# Side-chain substitutions in a nanobody against a Paenibacillus DUF4183 protein

The target is a DUF4183 domain-containing protein from Paenibacillus: MRLKRKKRIRKTKHSGSLRILQAKTAVFVTFSDGIRRIYRNRDQDPSYGRVRIPDPRTVSYMNLFVNAVLQPSSVYRVSRGKLRLRSPELPEKGVPIMLQFVTILGKHSRGCRGRKTATTCRSPHKVR

The starting nanobody, numbered sequentially along its chain, is: QVQLVESGGGLVQAGGSLRLSCAASGFTFPILQDAWFRRAPGKEREFVAAIRPSDGKTYYTDSVKGRFTISRDHAKNTVSLQMNSLRPEDTAVYYCARFVLVTVGGIIEMLAYWGQGTRVTVSA

The predicted pose of the binder on its target:
């Protein structure tokens, strides 16, 4: 059980370097018909590409926007190829719906990776 | 600097007509949808009409269907709402809205831009 600690300034500057992570977004864009609660891959607006709704476990996080308003996670569910709206009221006909999927790329551990000796592992961290 | 400016509101008798216009400027983002919303006194803002630039498809709330027509003029970068057979319950401040997709840092967001509104009053 090792918590990542980064609370202190370390004496060696080389072991404390920060890295900027990249994020990639895929979006599923559709428009409400005022009736349906379930949207599938084929409901994607073709002007915004052919994004398939991924399994939520394969992305870093997701957000639903209805009429450009971020929705709480309690009012919808996502599974591979499917979005289900659970809000008490449905969006009005024509309202834009966007399901955003964000994947954070290039993340690197600050630990002593690939080193056999502890003297150079100073890893990130120490982290405390 | 992005901007939406509505015009064309005013006072009209029931049964009359008005044409609202929304001038857009400064947008460089892909447009998802242009729309009109309205807020009647003491009520929440409600959807009125929308037009999708990708295919020209239009949508209307049921209470205005057949009476209102939304249209876009690409050359003038304007969106208009022709309102016919007006009723006292159409009295509201009308807002132009533009929904866009923007990318910042690899993240795609949906944003809505709003005009300041134009007042429409329909007298009995």
């Amino acid at each position: 059980m090792r918590l990542k600690r980064k609370k202190r300034i370390r004496k060696t500057k080389h072991s404390g370097s920060l890295r900027i992570l990249q994020a990639k977004t895929a979006v599923f864009v559709t428009f409400s018909d005022g009736i349906r609660r379930i949207y599938r891959n084929r409901d994607q607006d073709p002007s915004y590409g052919r994004v398939r709704i991924p399994d939520p476990r394969t992305v870093s996080y997701m957000n639903l926007f209805v009429n450009a308003v971020l929705q709480p996670s309690s009012v919808y569910r996502v599974s591979r190829g499917k979005l289900r709206l659970r809000s008490p009221e449905l969006p009005e006909k024509g309202v834009p719906i966007m399901l955003q999927f964000v994947t954070i790329l290039g993340k690197h551990s600050r630990g002593c990776r690939g080193r056999k000796t502890a003297t150079t592992c100073r890893s990130p961290h120490k982290v405390r | 600097q992005v901007q939406l400016v509505e015009s064309g509101g005013g006072l009209v008798q029931a049964g009359g007509s008005l044409r609202l216009s929304c001038a857009a400027s400064g947008f460089t983002f892909p447009i998802l949808q242009d729309a009109w919303f309205r807020r009647a006194p003491g009520k929440e803002r409600e959807f009125v009409a929308a037009i999708r630039p990708s295919d020209g498809k239009t949508y209307y709330t049921d209470s205005v269907k057949g009476r209102f027509t939304i249209s876009r003029d690409h050359a003038k970068n304007t969106v208009s709402l022709q309102m016919n057979s007006l009723r006292p319950e159409d009295t509201a401040v009308y807002y132009c809205a533009r929904f866009v997709l923007v990318t910042v840092g690899g993240i795609i967001e949906m944003l809505a831009y709003w005009g300041q509104g134009t007042r429409v009053t329909v007298s009995a």

All structures and outcomes described here are computed predictions, plausible but untested by experiment.

1. The first round puts threonine in place of Ile108 in the binder's CDR3, and predicted binding rises sharply. Both residues rest on the target's strand residues Thr25 and Val27 and form a backbone hydrogen bond to its Gln100. Threonine adds a backbone bond to Thr25, while binder Glu109 gains contact with target Phe65. The smaller side chain may let the loop settle closer to the strand. This variant becomes the best design so far.

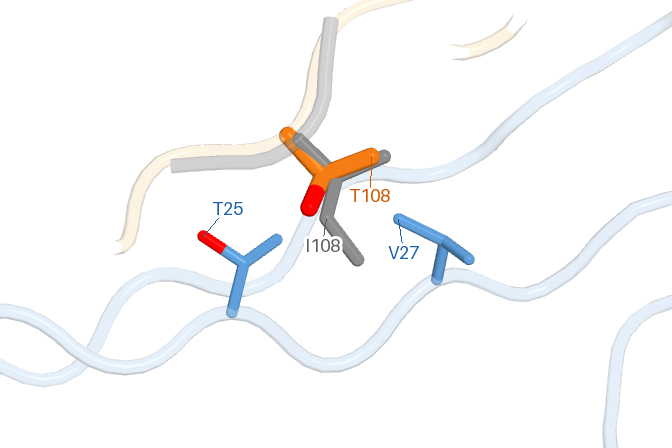
Threonine (orange) in place of Ile108 (gray), with target Thr25 and Val27 (blue). Throughout, dashed lines are the polar contacts of just the one model drawn; the text follows the consensus of the predictions, so the two can differ.

2. This round combines arginine in place of Ser54 in CDR2 with phenylalanine in place of Met110 in CDR3. Of the two designs, the best so far is much the better predicted binder. Ser54 only grazes target Ser47, whereas Met110 lies against target Phe65, Ala68, Pro96, Ile97 and Met98. The variant has no reliable placement. A rigid ring may fit poorly where flexible methionine sits, though arginine could also be responsible.

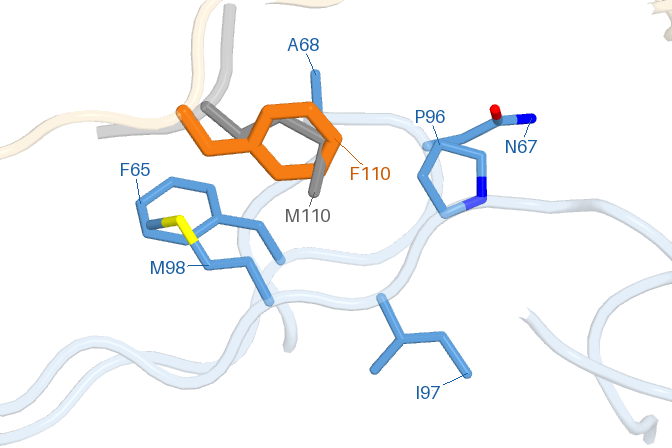
Phenylalanine in place of Met110, with target Phe65, Asn67, Ala68, Pro96, Ile97 and Met98.

3. Methionine in place of Phe99 and threonine in place of Gly106, both in CDR3, together appear inconsequential for predicted binding. Methionine keeps target Asn67 and Pro96 but loses Ala68, and Thr106 still bonds to target Thr25 but without the backbone-to-backbone pairing. Target Asp45 trades its salt bridge with binder Arg52 for a hydrogen bond with Ser54. Gains and losses may cancel, and neither substitution is kept.

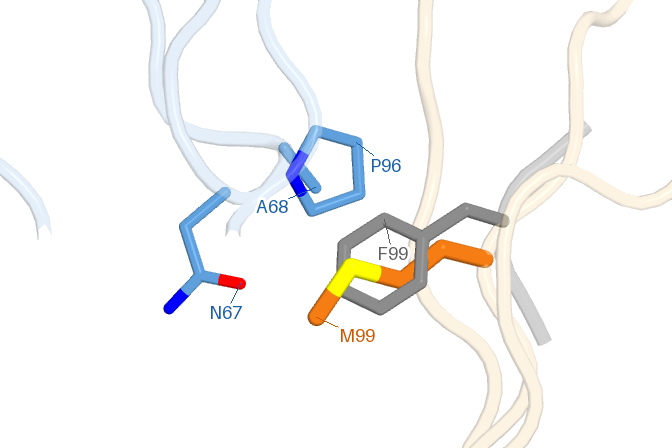
Methionine in place of Phe99, with target Asn67, Ala68 and Pro96.

4. With glutamine in place of Tyr59 in CDR2, modelled binding stays about level. Tyrosine lies against target Lys93 and Gly94, while glutamine reaches only Gly94, and binder Gln33 loses contact with target Pro96. Glutamine apparently covers enough of the surface in this setting, but the design retains tyrosine.

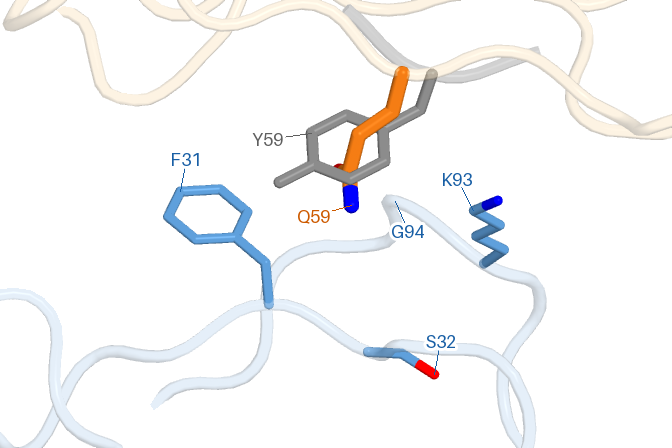
Glutamine in place of Tyr59, with target Phe31, Ser32, Lys93 and Gly94.

5. Between the best design so far and a variant with threonine in place of Ile107 in CDR3, the prediction strongly favors the former. Isoleucine sits on the target's nonpolar strand residues Ala23 and Val102. Threonine merely brushes target Ala23, Thr25 and Gln100, which suggests that it is too short and polar for this patch.

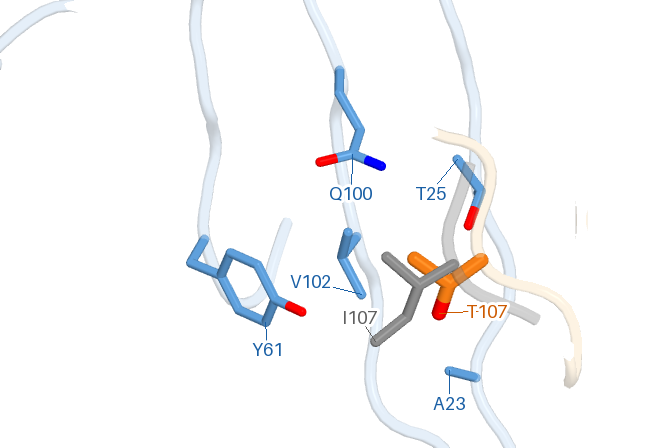
Threonine in place of Ile107, with target Ala23, Thr25, Tyr61, Gln100 and Val102.

6. Tyrosine in place of Leu32 in CDR1 appears highly detrimental to predicted binding. Leucine nestles among the rings of target Phe31, Tyr48 and Pro96, and the variant finds no dependable position on the target. Either the bulk of the new ring or its hydroxyl could be the obstacle.

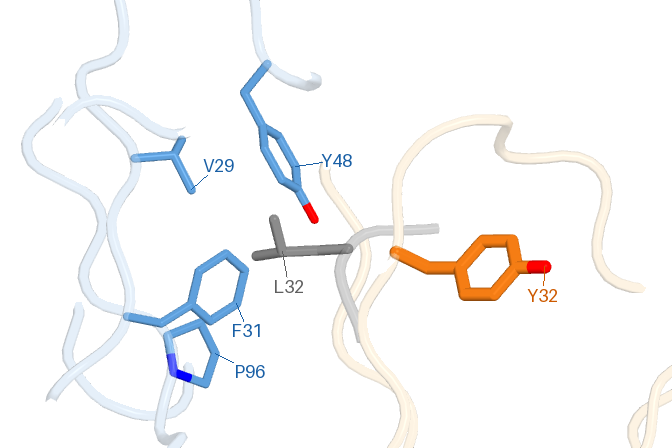
Tyrosine in place of Leu32, with target Val29, Phe31, Tyr48 and Pro96.

7. With histidine in place of Gln33 in CDR1, expected binding falls steeply. Glutamine touches target Phe31 and Pro96 and hydrogen-bonds to the backbone of target Gly94. The shorter, stiffer histidine may be unable to reproduce that bond, although the variant's structure is too uncertain to show this.

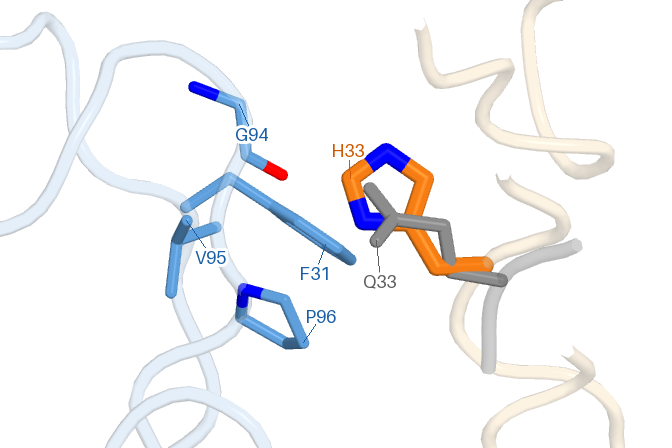
Histidine in place of Gln33, with target Phe31, Gly94, Val95 and Pro96.

8. Set against the best design so far, a variant with glycine in place of Tyr59 is by far the weaker predicted binder. Contact with target Lys93 and Gly94 lapses, and binder Ile107 leaves target Val102. Since glutamine is tolerated in round 4, the position probably needs a side chain long enough to reach the target. Glycine may also loosen CDR2.

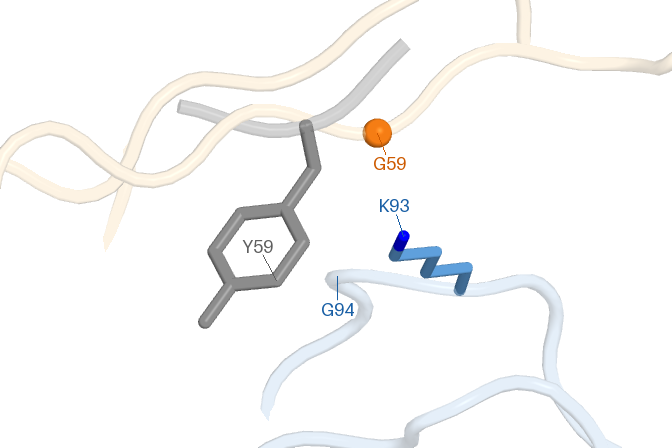
Glycine in place of Tyr59, with target Lys93 and Gly94.

9. Tyrosine in place of Leu32, paired with serine in place of Glu109 in CDR3, appears very harmful to computed binding. Leucine's contacts with target Phe31, Tyr48 and Pro96, and glutamate's with target Phe65, give way to an unresolved complex. Tyrosine alone does comparable damage in round 6, so this result says little about serine.

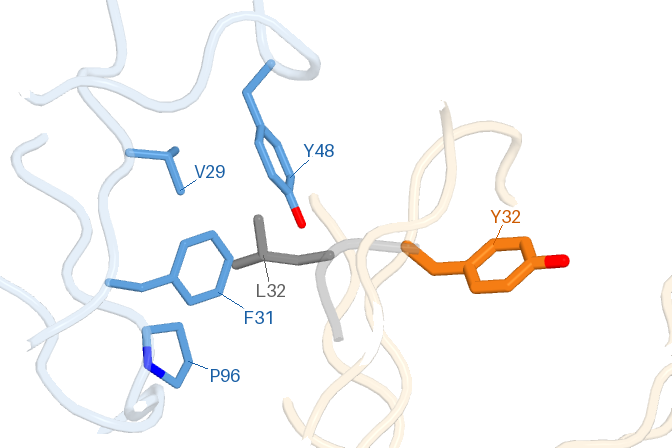
Tyrosine in place of Leu32, near target Val29, Phe31, Tyr48 and Pro96.

10. With phenylalanine in place of Ile107, predicted binding goes down. The ring keeps target Ala23 and Val102 and adds Thr25, but other contacts shift, and binder Arg52 loses its salt bridge to target Asp45. The penalty is milder than threonine's, suggesting that nonpolar character matters here and that isoleucine has the more suitable shape.

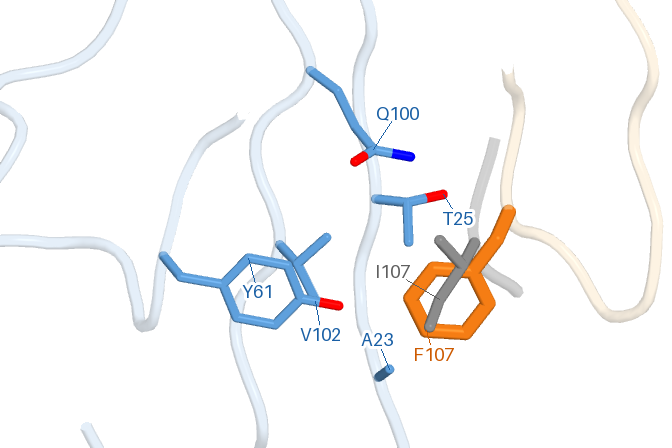
Phenylalanine in place of Ile107, with target Ala23, Thr25, Tyr61, Gln100 and Val102.

11. This round puts leucine in place of Thr108 and aspartate in place of Glu109. Of the two designs, the best so far is expected to bind far better. The original pair holds CDR3 against target Thr25, Val27, Phe65 and Gln100, while the variant cannot be placed with confidence. A larger nonpolar residue at binder position 108 may hinder close approach, consistent with round 1, but aspartate's share is unknown.

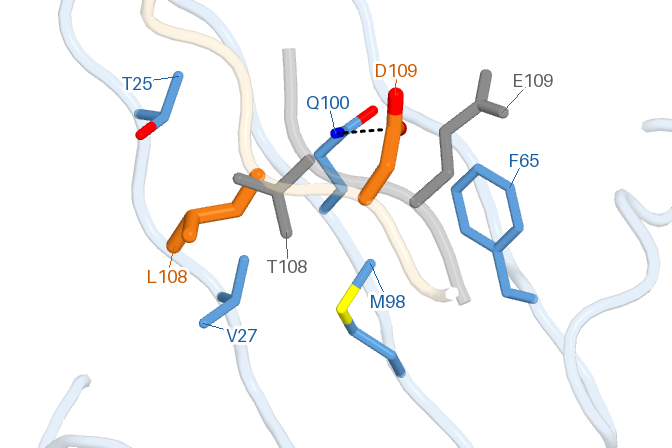
Leucine in place of Thr108 and aspartate in place of Glu109, with target Thr25, Val27, Phe65, Met98 and Gln100.

12. Phenylalanine in place of Leu32 appears severely detrimental to modelled binding. As with tyrosine, no credible complex emerges. Because phenylalanine lacks the hydroxyl, the likelier problem is an aromatic ring crowding the space that leucine fills among target Phe31, Tyr48 and Pro96.

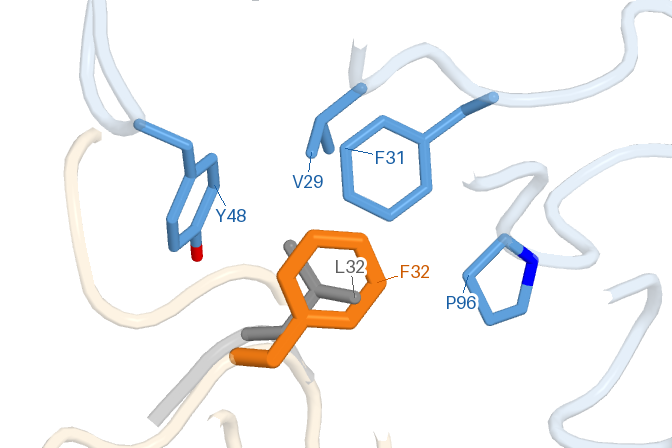
Phenylalanine in place of Leu32, with target Val29, Phe31, Tyr48 and Pro96.

13. With asparagine in place of Ser54 and serine in place of Glu109, predicted binding goes up. Where Ser54 hardly reaches target Ser47, asparagine hydrogen-bonds to both Ser47 and Tyr48 in that loop. Ser109 preserves the contact with target Phe65 and adds a hydrogen bond to target Gln100, while binder Leu101 gains target Met98. Either polar side chain could account for the improvement, and both are carried forward in the new best design so far.

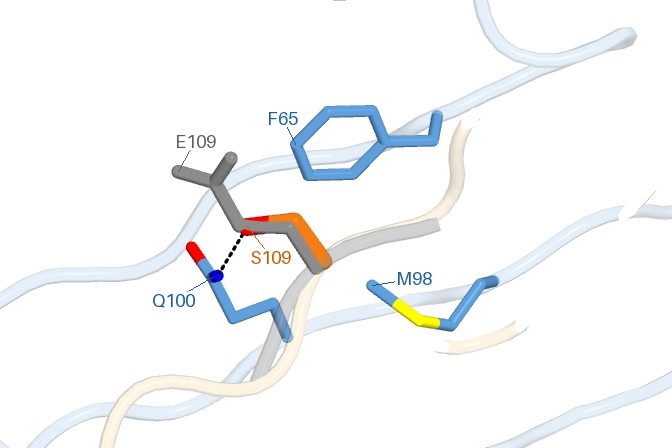
Serine in place of Glu109, with target Phe65, Met98 and Gln100.

14. Between the best design so far and a variant with leucine in place of Arg52 in CDR2 and asparagine in place of Ile107, the prediction heavily favors the former. Arginine leans on target Phe31 and forms a salt bridge with target Asp45 that leucine cannot make. Asparagine would bring a polar amide to target Ala23 and Val102. Both changes are plausibly costly, but the variant has no trustworthy structure and their effects cannot be separated.

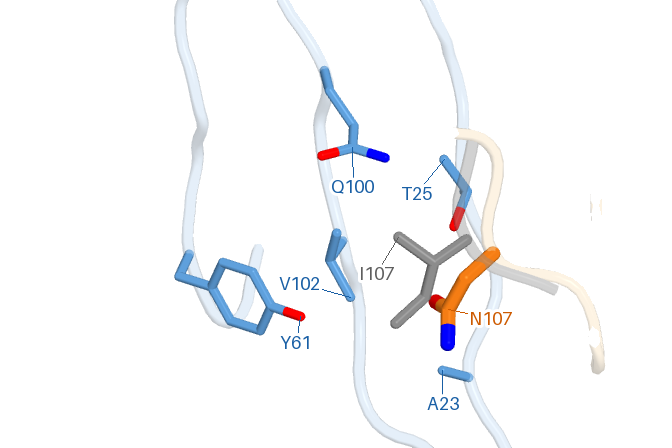
Asparagine in place of Ile107, with target Ala23, Thr25, Tyr61, Gln100 and Val102.

15. Glutamine in place of Tyr59, now alongside Asn54 and Ser109, appears detrimental to predicted binding. As in round 4, it keeps target Gly94 and loses Lys93. This time binder Leu101 and Met110 also part from target Met98 and Ile97, respectively. These CDR3 losses may explain why a previously neutral substitution now carries a cost.

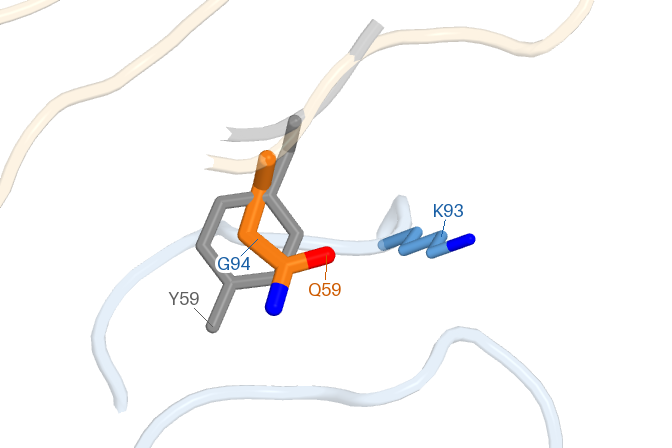
Glutamine in place of Tyr59, with target Lys93 and Gly94.

16. With tyrosine in place of Leu32 in the updated design, computed binding drops sharply. Leucine here touches target Phe31 and Tyr48, and the variant again lacks a well-defined position. The substitutions from round 13 seem to make no extra room for a ring.

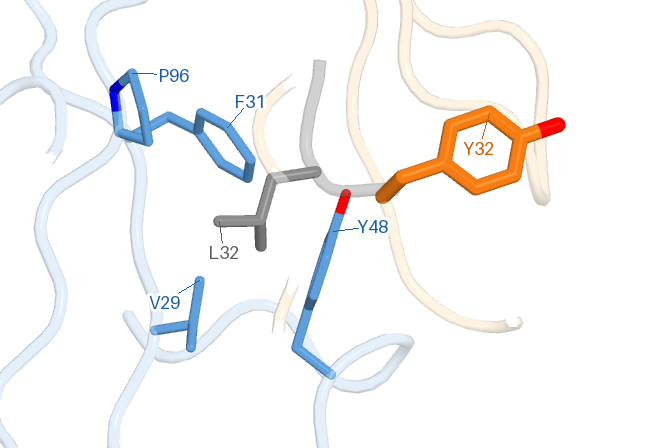
Tyrosine in place of Leu32, beside target Val29, Phe31, Tyr48 and Pro96.

17. This round joins alanine in place of Tyr59 with glutamate in place of Met110. Compared with the best design so far, the variant is much the poorer predicted binder, and its placement is uncertain. Alanine is probably too short to reach target Lys93 and Gly94. Glutamate would put a charge on the largely nonpolar patch of target Phe65, Asn67, Ala68, Pro96, Ile97 and Met98. Either could cause the loss.

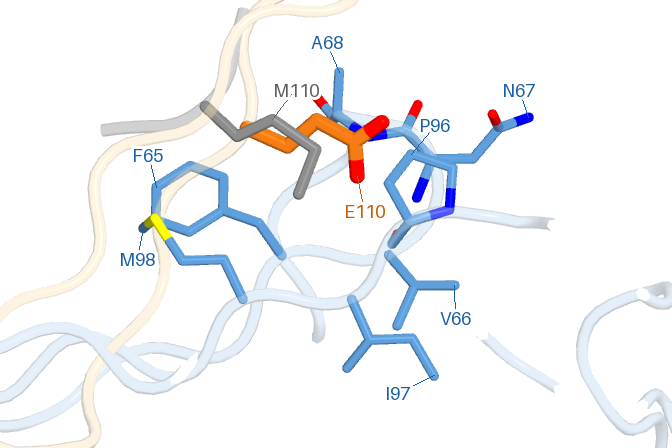
Glutamate in place of Met110, overlaid on the earlier design's pose, with target Phe65 to Ala68 and Pro96 to Met98.

18. Threonine in place of Leu111 in CDR3 appears beneficial to predicted binding. Both side chains only skim target Ala68, so the local contacts do not explain the gain. In CDR1, Pro30 now meets target Tyr48 and Leu32 regains target Pro96, which may reflect a small shift of the whole binder. The substitution is kept.

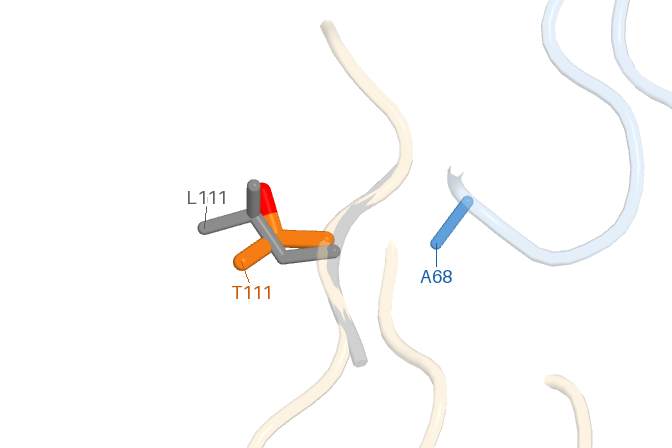
Threonine in place of Leu111, with target Ala68.

The best design overall carries Asn54, Thr108, Ser109 and Thr111. Its interface is modelled with confidence, and it is predicted to bind far better than the starting nanobody. Its sequence is: QVQLVESGGGLVQAGGSLRLSCAASGFTFPILQDAWFRRAPGKEREFVAAIRPNDGKTYYTDSVKGRFTISRDHAKNTVSLQMNSLRPEDTAVYYCARFVLVTVGGITSMTAYWGQGTRVTVSA

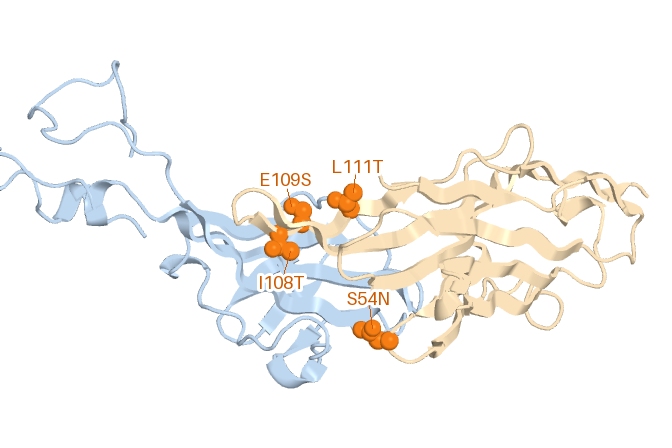
The final complex, with the target in pale blue, the binder in pale orange and side chains that differ from the start as orange spheres.

The predictions favor a binder whose CDR3 lies close along the target's strands, with backbone hydrogen bonds to target Thr25 and Gln100. Threonine at binder position 108 gives the largest predicted gain. Position 107 prefers isoleucine against target Ala23 and Val102, and flexible, nonpolar Met110 suits the patch around target Phe65 and Met98, although it is only ever replaced together with another residue. Threonine is preferred to leucine at position 111, perhaps indirectly.

In the other binder loops, the predictions favor aliphatic Leu32 among the target's rings, Gln33 bonded to the backbone of target Gly94, and a large side chain such as Tyr59 over target Lys93 and Gly94. The neutral hydrogen-bonding residues Asn54 and Ser109 are favored as a pair. Arg52 complements target Asp45, though round 3 suggests that the loss of this salt bridge can be offset. The changes to avoid are aromatic rings at binder position 32, histidine at 33, shortening at 59, and polar or aromatic residues at 107. On weaker evidence, a ring or a negative charge at 110 is also disfavored.